Editing a nanobody against a Clostridium gasigenes restriction endonuclease

The target is a restriction endonuclease from Clostridium gasigenes.

Target sequence: MSGYEFEDFISKLFKKMGYSTSVTKRSGDQGIDVIVEKGDSKIGVQAKCYSGSVGNKAIQETVAGLRFYNCNKGLVVTNNYFTKSAVELAQINDIVLWDRTMLKQKINELF

Starting nanobody, numbered sequentially along the chain: QVQLVESGGGLVQAGGSLRLSCAASGFTIRLYNMAWYRQAPGKEREWVAAIESILDEPRYADSVKGRFTISRDNAKNTVYLQMNSLKPEDTAVYYCNVESSGGGGEGYDYWGQGTQVTVSA

The predicted pose of the binder on its target:
Amino acid sequence: MSGYEFEDFISKLFKKMGYSTSVTKRSGDQGIDVIVEKGDSKIGVQAKCYSGSVGNKAIQETVAGLRFYNCNKGLVVTNNYFTKSAVELAQINDIVLWDRTMLKQKINELF
Amino acid sequence: QVQLVESGGGLVQAGGSLRLSCAASGFTIRLYNMAWYRQAPGKEREWVAAIESILDEPRYADSVKGRFTISRDNAKNTVYLQMNSLKPEDTAVYYCNVESSGGGGEGYDYWGQGTQVTVSA
């Protein structure tokens, strides 16, 4: 699955949960792939479809993107797992993480 | 060093109310899915309620809908279960849980020691 296919899938997942979604521009984006909105919630989502673990870079990019797009919540989603240092950095920066197991759980809940 | 400590259990008459607390340390509850389970003597542990990290939406087992309310106070790093209109069937040890897959990496799948709730007829 390509990164663009994964972003589109994540957008569809949130739409099924009743959220408005918009995919950011692919070139020149600011570390956020999908913006998800419902009520007062504006979530900046970075979607990473990697063969390996997701590291600190993804967290750093997400933090910057939240400020750029004026999001009040941040989420990094992957079809894989996060490194220990990425988990620690996400906790410090108040970023929620969805790894493969959590993503599978959300899919099962909706289908 | 992840710890979950439940409190607020006790003996209450049917129709009464109790509020359970789950104090968490070693992680930030805001970033993880938190849940309550219960286990009556001789029965399997069953899910009662959950509150999701990013969506902040509570979910309930059918047997407790309309009677129980899960909530959290992120400043106190504490999850609550408000139990109203209690029935003898609600008698169980209640456990707090953090879901390991909700936070990435090796995750957290930890349980507290439990707090006893006893509802007399």

All structures here are computed models, and every binding outcome is a prediction drawn from them, not a measurement.

Q: Binder L31, in CDR1, rests against target Q91 and D94, while G102, in CDR3, grazes target L97 and M102. Is the L31->S + G102->V variant predicted to bind more tightly than the starting design?

A: No, far less tightly. The model cannot place this variant reliably, so its contacts are unknown. Lost leucine packing, added bulk in CDR3, or both may be responsible.

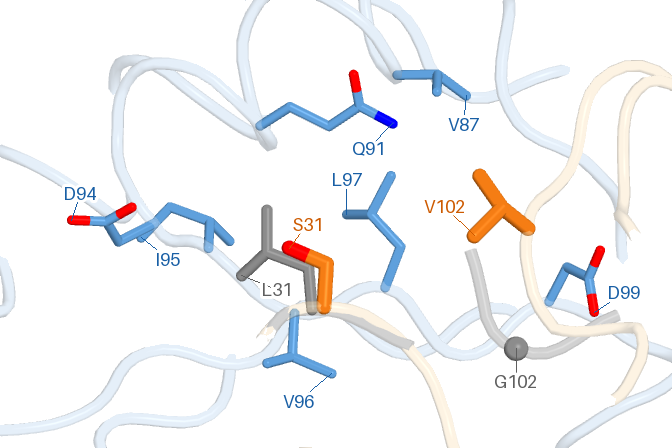
L31->S + G102->V, with old side chains gray, new ones orange and target residues, including Q91, D94 and L97, blue. Here and below, any dashes link polar atoms that lie close in one sampled model; only those that persist from model to model count as bonds in the text.

Q: L31->N changes only the leucine lying against target Q91 and D94. Is it true that this variant has poorer predicted binding than the starting design?

A: Yes, much poorer, and no dependable pose emerges. Asparagine is close to leucine in size but polar, which suggests that this spot needs a nonpolar surface against the carbon portions of the target side chains.

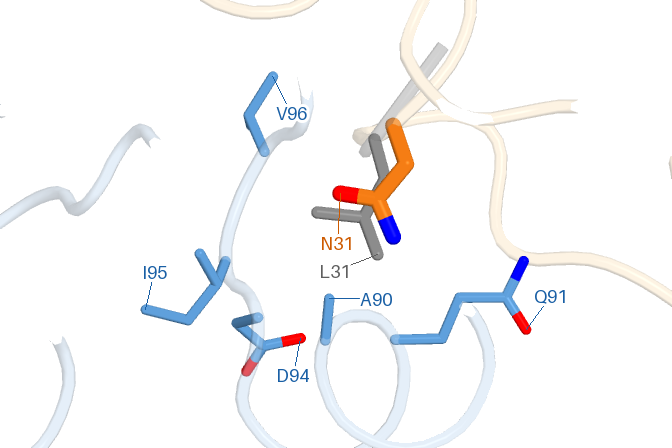
L31->N beside target A90, Q91 and D94.

Q: L31->S + E99->D replaces the same leucine and shortens binder E99, a CDR3 residue that brushes target Q105. Is predicted binding lower or higher?

A: Lower than for the starting design, again with uncertain placement. Serine probably cannot fill the leucine's space, though the two edits are not separated.

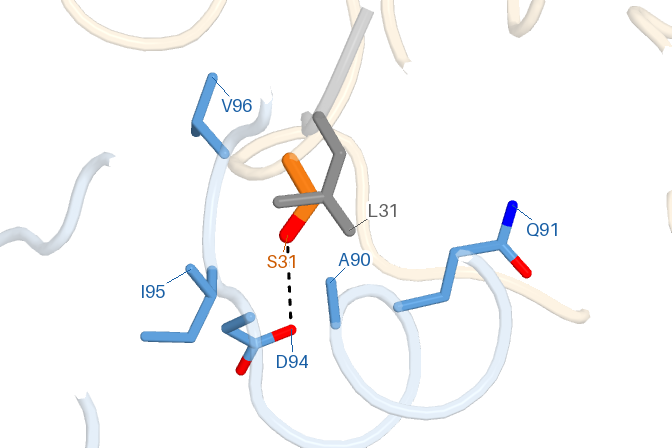
L31->S near target Q91, D94 and I95.

Q: Binder N33, in CDR1, lightly touches target M102, and L55, in CDR2, nestles against target F14 and Y19. What is the predicted verdict on N33->F + L55->Q?

A: Detrimental, so the starting design stays. There is no trustworthy pose to inspect. Glutamine may suit the aromatic patch less well than leucine, or phenylalanine may fit poorly at position 33.

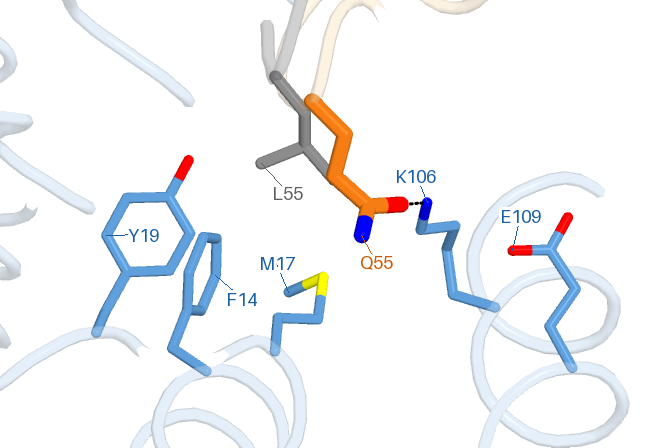
L55->Q among target F14, M17 and Y19.

Q: N33->D + S101->V changes the binder asparagine near target M102 and a CDR3 serine lying against target T101 and M102. Is this variant predicted to bind more tightly than the starting design?

A: Yes, far more tightly, and it becomes the current lead. Binder D33 forms a salt bridge with target K106, V101 packs against target L97, D99 and M102, and binder E57 gains a hydrogen bond to target Y19. Charge pairing and nonpolar packing plausibly both help, but their shares are unknown.

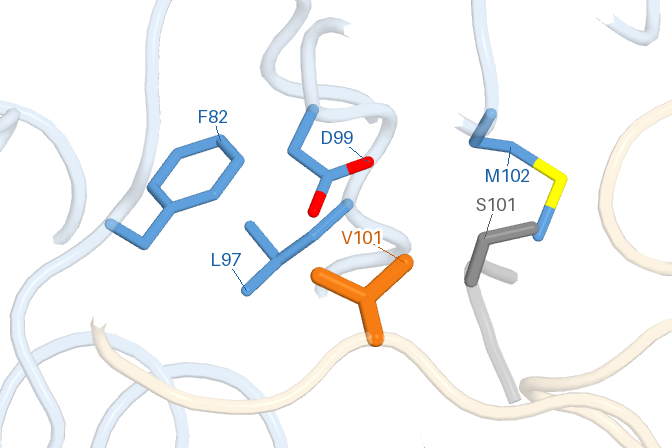
S101->V near target L97, D99 and M102, with the old binder laid onto the new pose.

Q: Binder E52, in CDR2, forms a salt bridge with target K106 but sits near the likewise negative target E109; S100, in CDR3, has no lasting contact. Is it true that E52->Y + S100->G is predicted to bind more poorly than the current lead?

A: No, predicted binding is stronger, and both edits carry forward. Y52 packs against target E109 and hydrogen-bonds to it, while G100 grazes target M102. Nearby, binder I54 trades contact with target K73 for F14. Relief of charge repulsion may help, as may a more flexible CDR3.

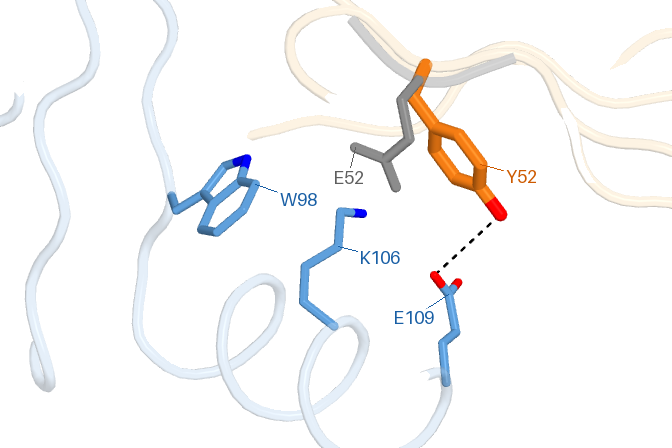
E52->Y beside target W98, K106 and E109.

Q: Binder G104, in CDR3, shares a backbone-to-backbone hydrogen bond with target F82. Is predicted binding lower or higher after G104->D?

A: Higher, and the edit joins the current lead. D104 keeps that bond and packs against target K84, which also gains a backbone hydrogen bond with binder G102. An acidic side chain probably suits the lysine's surroundings and helps settle the loop. The gain comes even though binder Y52 loses its hold on target E109.

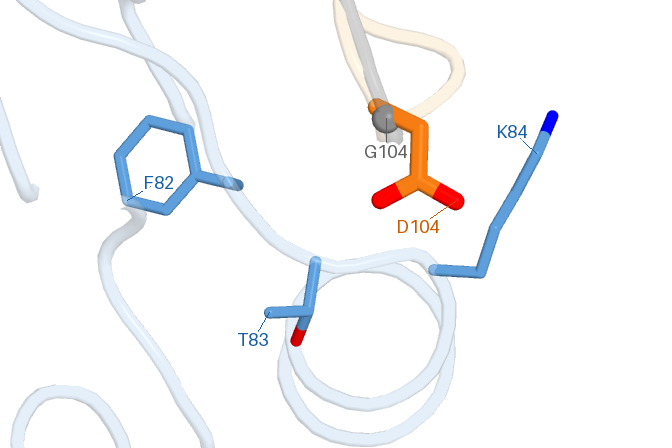
G104->D beside target F82, T83 and K84.

Q: Binder L31 still leans on target Q91 and D94, and Y108, in CDR3, just reaches target Q91. What is the predicted verdict on L31->D + Y108->H?

A: Strongly detrimental against the current lead, with no convincing pose. Aspartate likely sacrifices the leucine's packing and may also repel target D94. The histidine's part cannot be separated out.

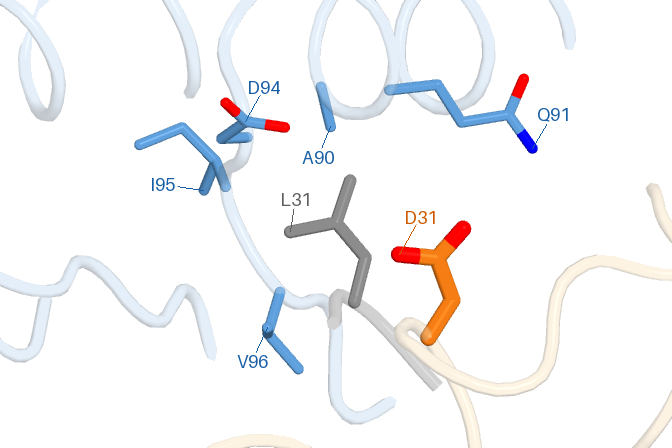
L31->D near target Q91, D94 and V96.

Q: Two CDR3 residues hold target K84, G102 by a backbone hydrogen bond and E106 by a salt bridge. Is the G102->V + E106->W variant predicted to bind more tightly than the current lead?

A: No, less tightly. Neither new residue keeps a stable contact, and binder D104 stops packing against K84. The likely cost is exchanging the lysine's polar partners for hydrophobic groups that find nowhere to sit.

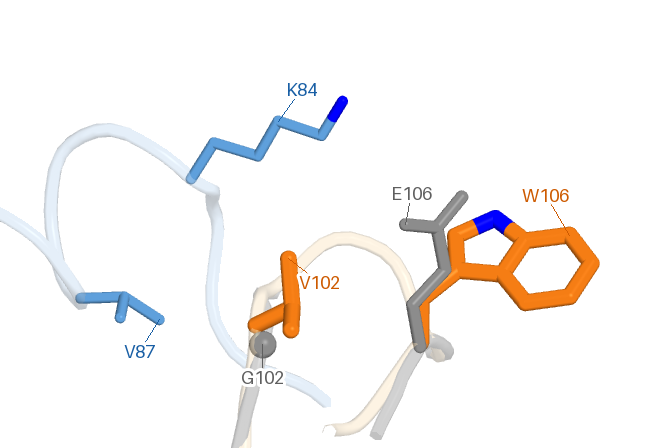
G102->V + E106->W near target K84 and V87.

Q: G102->L + G105->L replaces the binder glycine bonded to target K84 and another that skims target Y81 and F82. Is it true that predicted binding is poorer than the current lead's?

A: Yes, far poorer. Neither leucine settles on the target, and the binder loses both the D104 bond to target F82 and the E106 salt bridge to target K84. The glycines may permit a loop shape that larger residues cannot adopt.

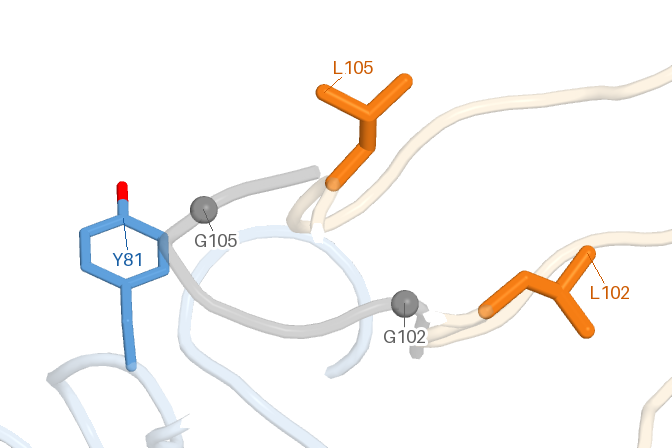
G102->L + G105->L with target Y81.

Q: In the current lead, Y52 makes only glancing contact with target K106 and E109. Is predicted binding lower or higher after Y52->H?

A: Lower. Histidine touches the same two residues just as lightly, while binder I54 shifts from target F14 to K73. The contacts at position 52 do not explain the drop.

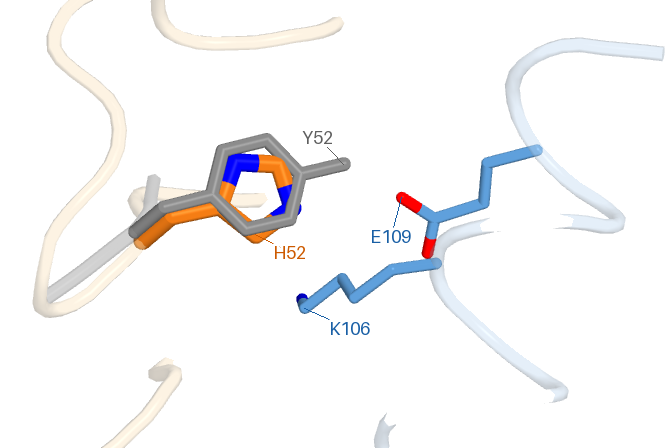
Y52->H beside target K106 and E109.

Q: Binder V101 sits against target L97, W98 and D99, and G103 brushes target F82, T83, K84 and V87. What is the predicted verdict on V101->G + G103->R?

A: Highly detrimental relative to the current lead. Both new residues make only faint contacts, and CDR3 loses its backbone hydrogen bonds to target F82 and K84. Removing valine probably costs a hydrophobic anchor, and arginine may be too large for the glycine's place.

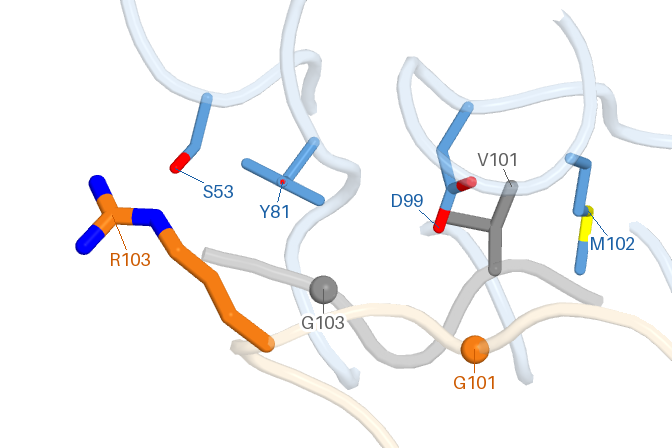
V101->G + G103->R near target Y81, D99 and M102, with the old binder laid onto the new pose.

Q: Binder E99 now hydrogen-bonds to target Q105 and lies near the negative charge of target E109. Is the E99->Y variant predicted to bind more tightly than the current lead?

A: No, much less tightly. Y99 hydrogen-bonds to target T101 and packs against it and M102, but binder V101 loses its packing on target L97, W98 and D99. The ring seems to win its contacts at the expense of more valuable ones.

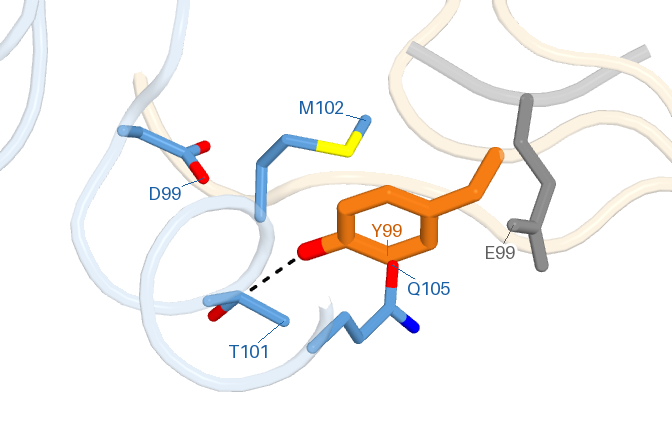
E99->Y among target D99, T101, M102 and Q105.

Q: Binder G103 skims the target around T83 and V87, while D104 bonds to target F82 and rests on K84. Is it true that G103->R + D104->G is predicted to bind more poorly than the current lead?

A: Yes, by a wide margin. R103 merely grazes target V87 and E88, and G104 hardly reaches target K84, which loses its bonds to binder G102 and E106. Undoing the helpful aspartate likely explains part of this, and arginine may disturb the loop further.

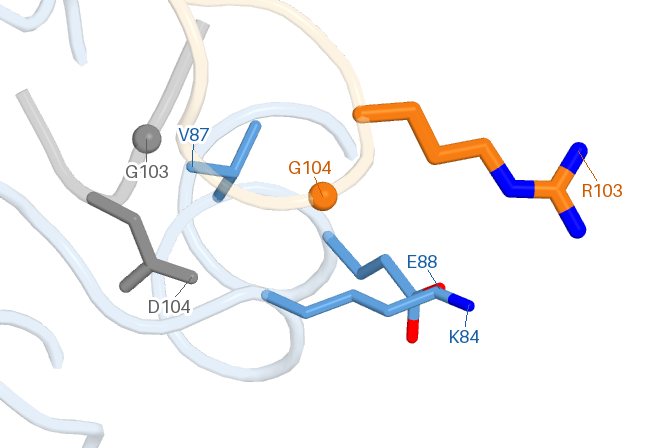
G103->R + D104->G near target K84, V87 and E88, with the old binder laid onto the new pose.

Q: Binder Y32, in CDR1, hydrogen-bonds to target Q91, and D104 engages target F82 and K84. Is predicted binding lower or higher after Y32->R + D104->F?

A: Far lower than for the current lead. R32 only brushes Q91. F104 keeps the backbone bond and packs against target S53, T83 and K84, yet binder S53, I54 and V101 each lose a packing contact. Those losses, the missing tyrosine bond or the removed negative charge could each contribute.

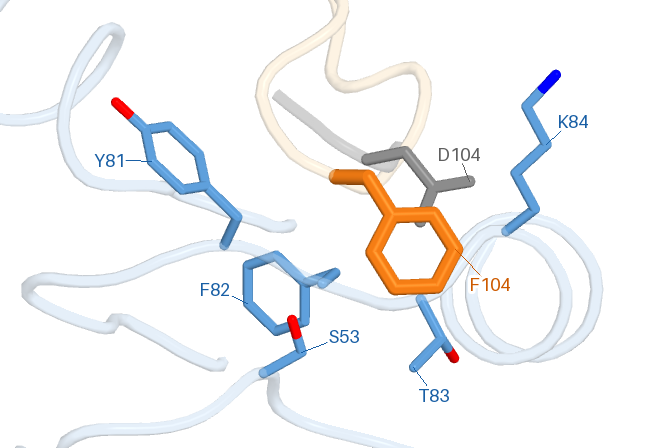
D104->F among target S53, F82, T83 and K84.

Q: Y32->G + S53->R removes the binder tyrosine bonded to target Q91 and enlarges a CDR2 serine resting on target V96. What is the predicted verdict?

A: Detrimental, so the current lead stands. R53 still lies against V96, but G32 makes no lasting contact, and binder L31 lets go of target Q91 and D94. New contacts with target K106 and E109 do not compensate. The tyrosine may help position its neighbouring leucine, though the arginine could also be at fault.

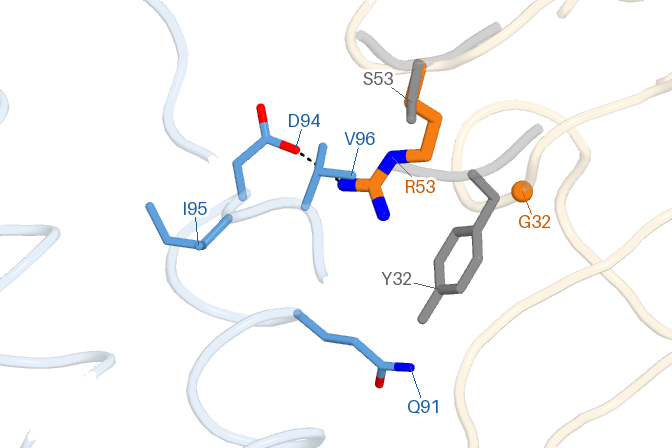
Y32->G + S53->R near target Q91, D94 and V96.

The best design overall carries N33->D + E52->Y + S100->G + S101->V + G104->D. It is predicted to bind far better than the starting design, and its interface is modelled with confidence.

Final sequence: QVQLVESGGGLVQAGGSLRLSCAASGFTIRLYDMAWYRQAPGKEREWVAAIYSILDEPRYADSVKGRFTISRDNAKNTVYLQMNSLKPEDTAVYYCNVEGVGGDGEGYDYWGQGTQVTVSA

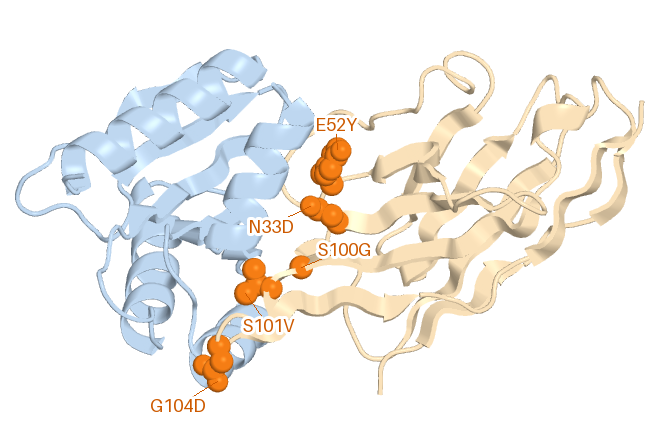
The final complex, with the target pale blue, the binder pale orange and side chains that differ from the start as orange spheres.

Against this target, the predictions favor hydrophobic anchors supported by acidic residues facing lysines. Binder L31 covers target Q91 and D94, I54 fits against target F14, I43, L75, V96 and W98, L55 meets target M17, Y19 and L110, and V101 lies along target L97 to D99. Binder D33, D56 and E106 pair with target K106, K38 and K84 respectively, and D104 adds packing on K84 alongside its backbone bond to target F82. Binder R30 pairs with target D94, while Y32 and E99 hydrogen-bond to target Q91 and Q105. At binder position 52, tyrosine is preferred to histidine.

The predictions disfavor polar replacements for binder L31, tyrosine at 99, and, on the evidence of paired edits only, losing Y32 or V101 or putting bulky residues in place of glycines 102, 103 and 105. A new contact appears to be worth little when it displaces the existing anchors or loosens the hold of CDR3 on target F82 and K84.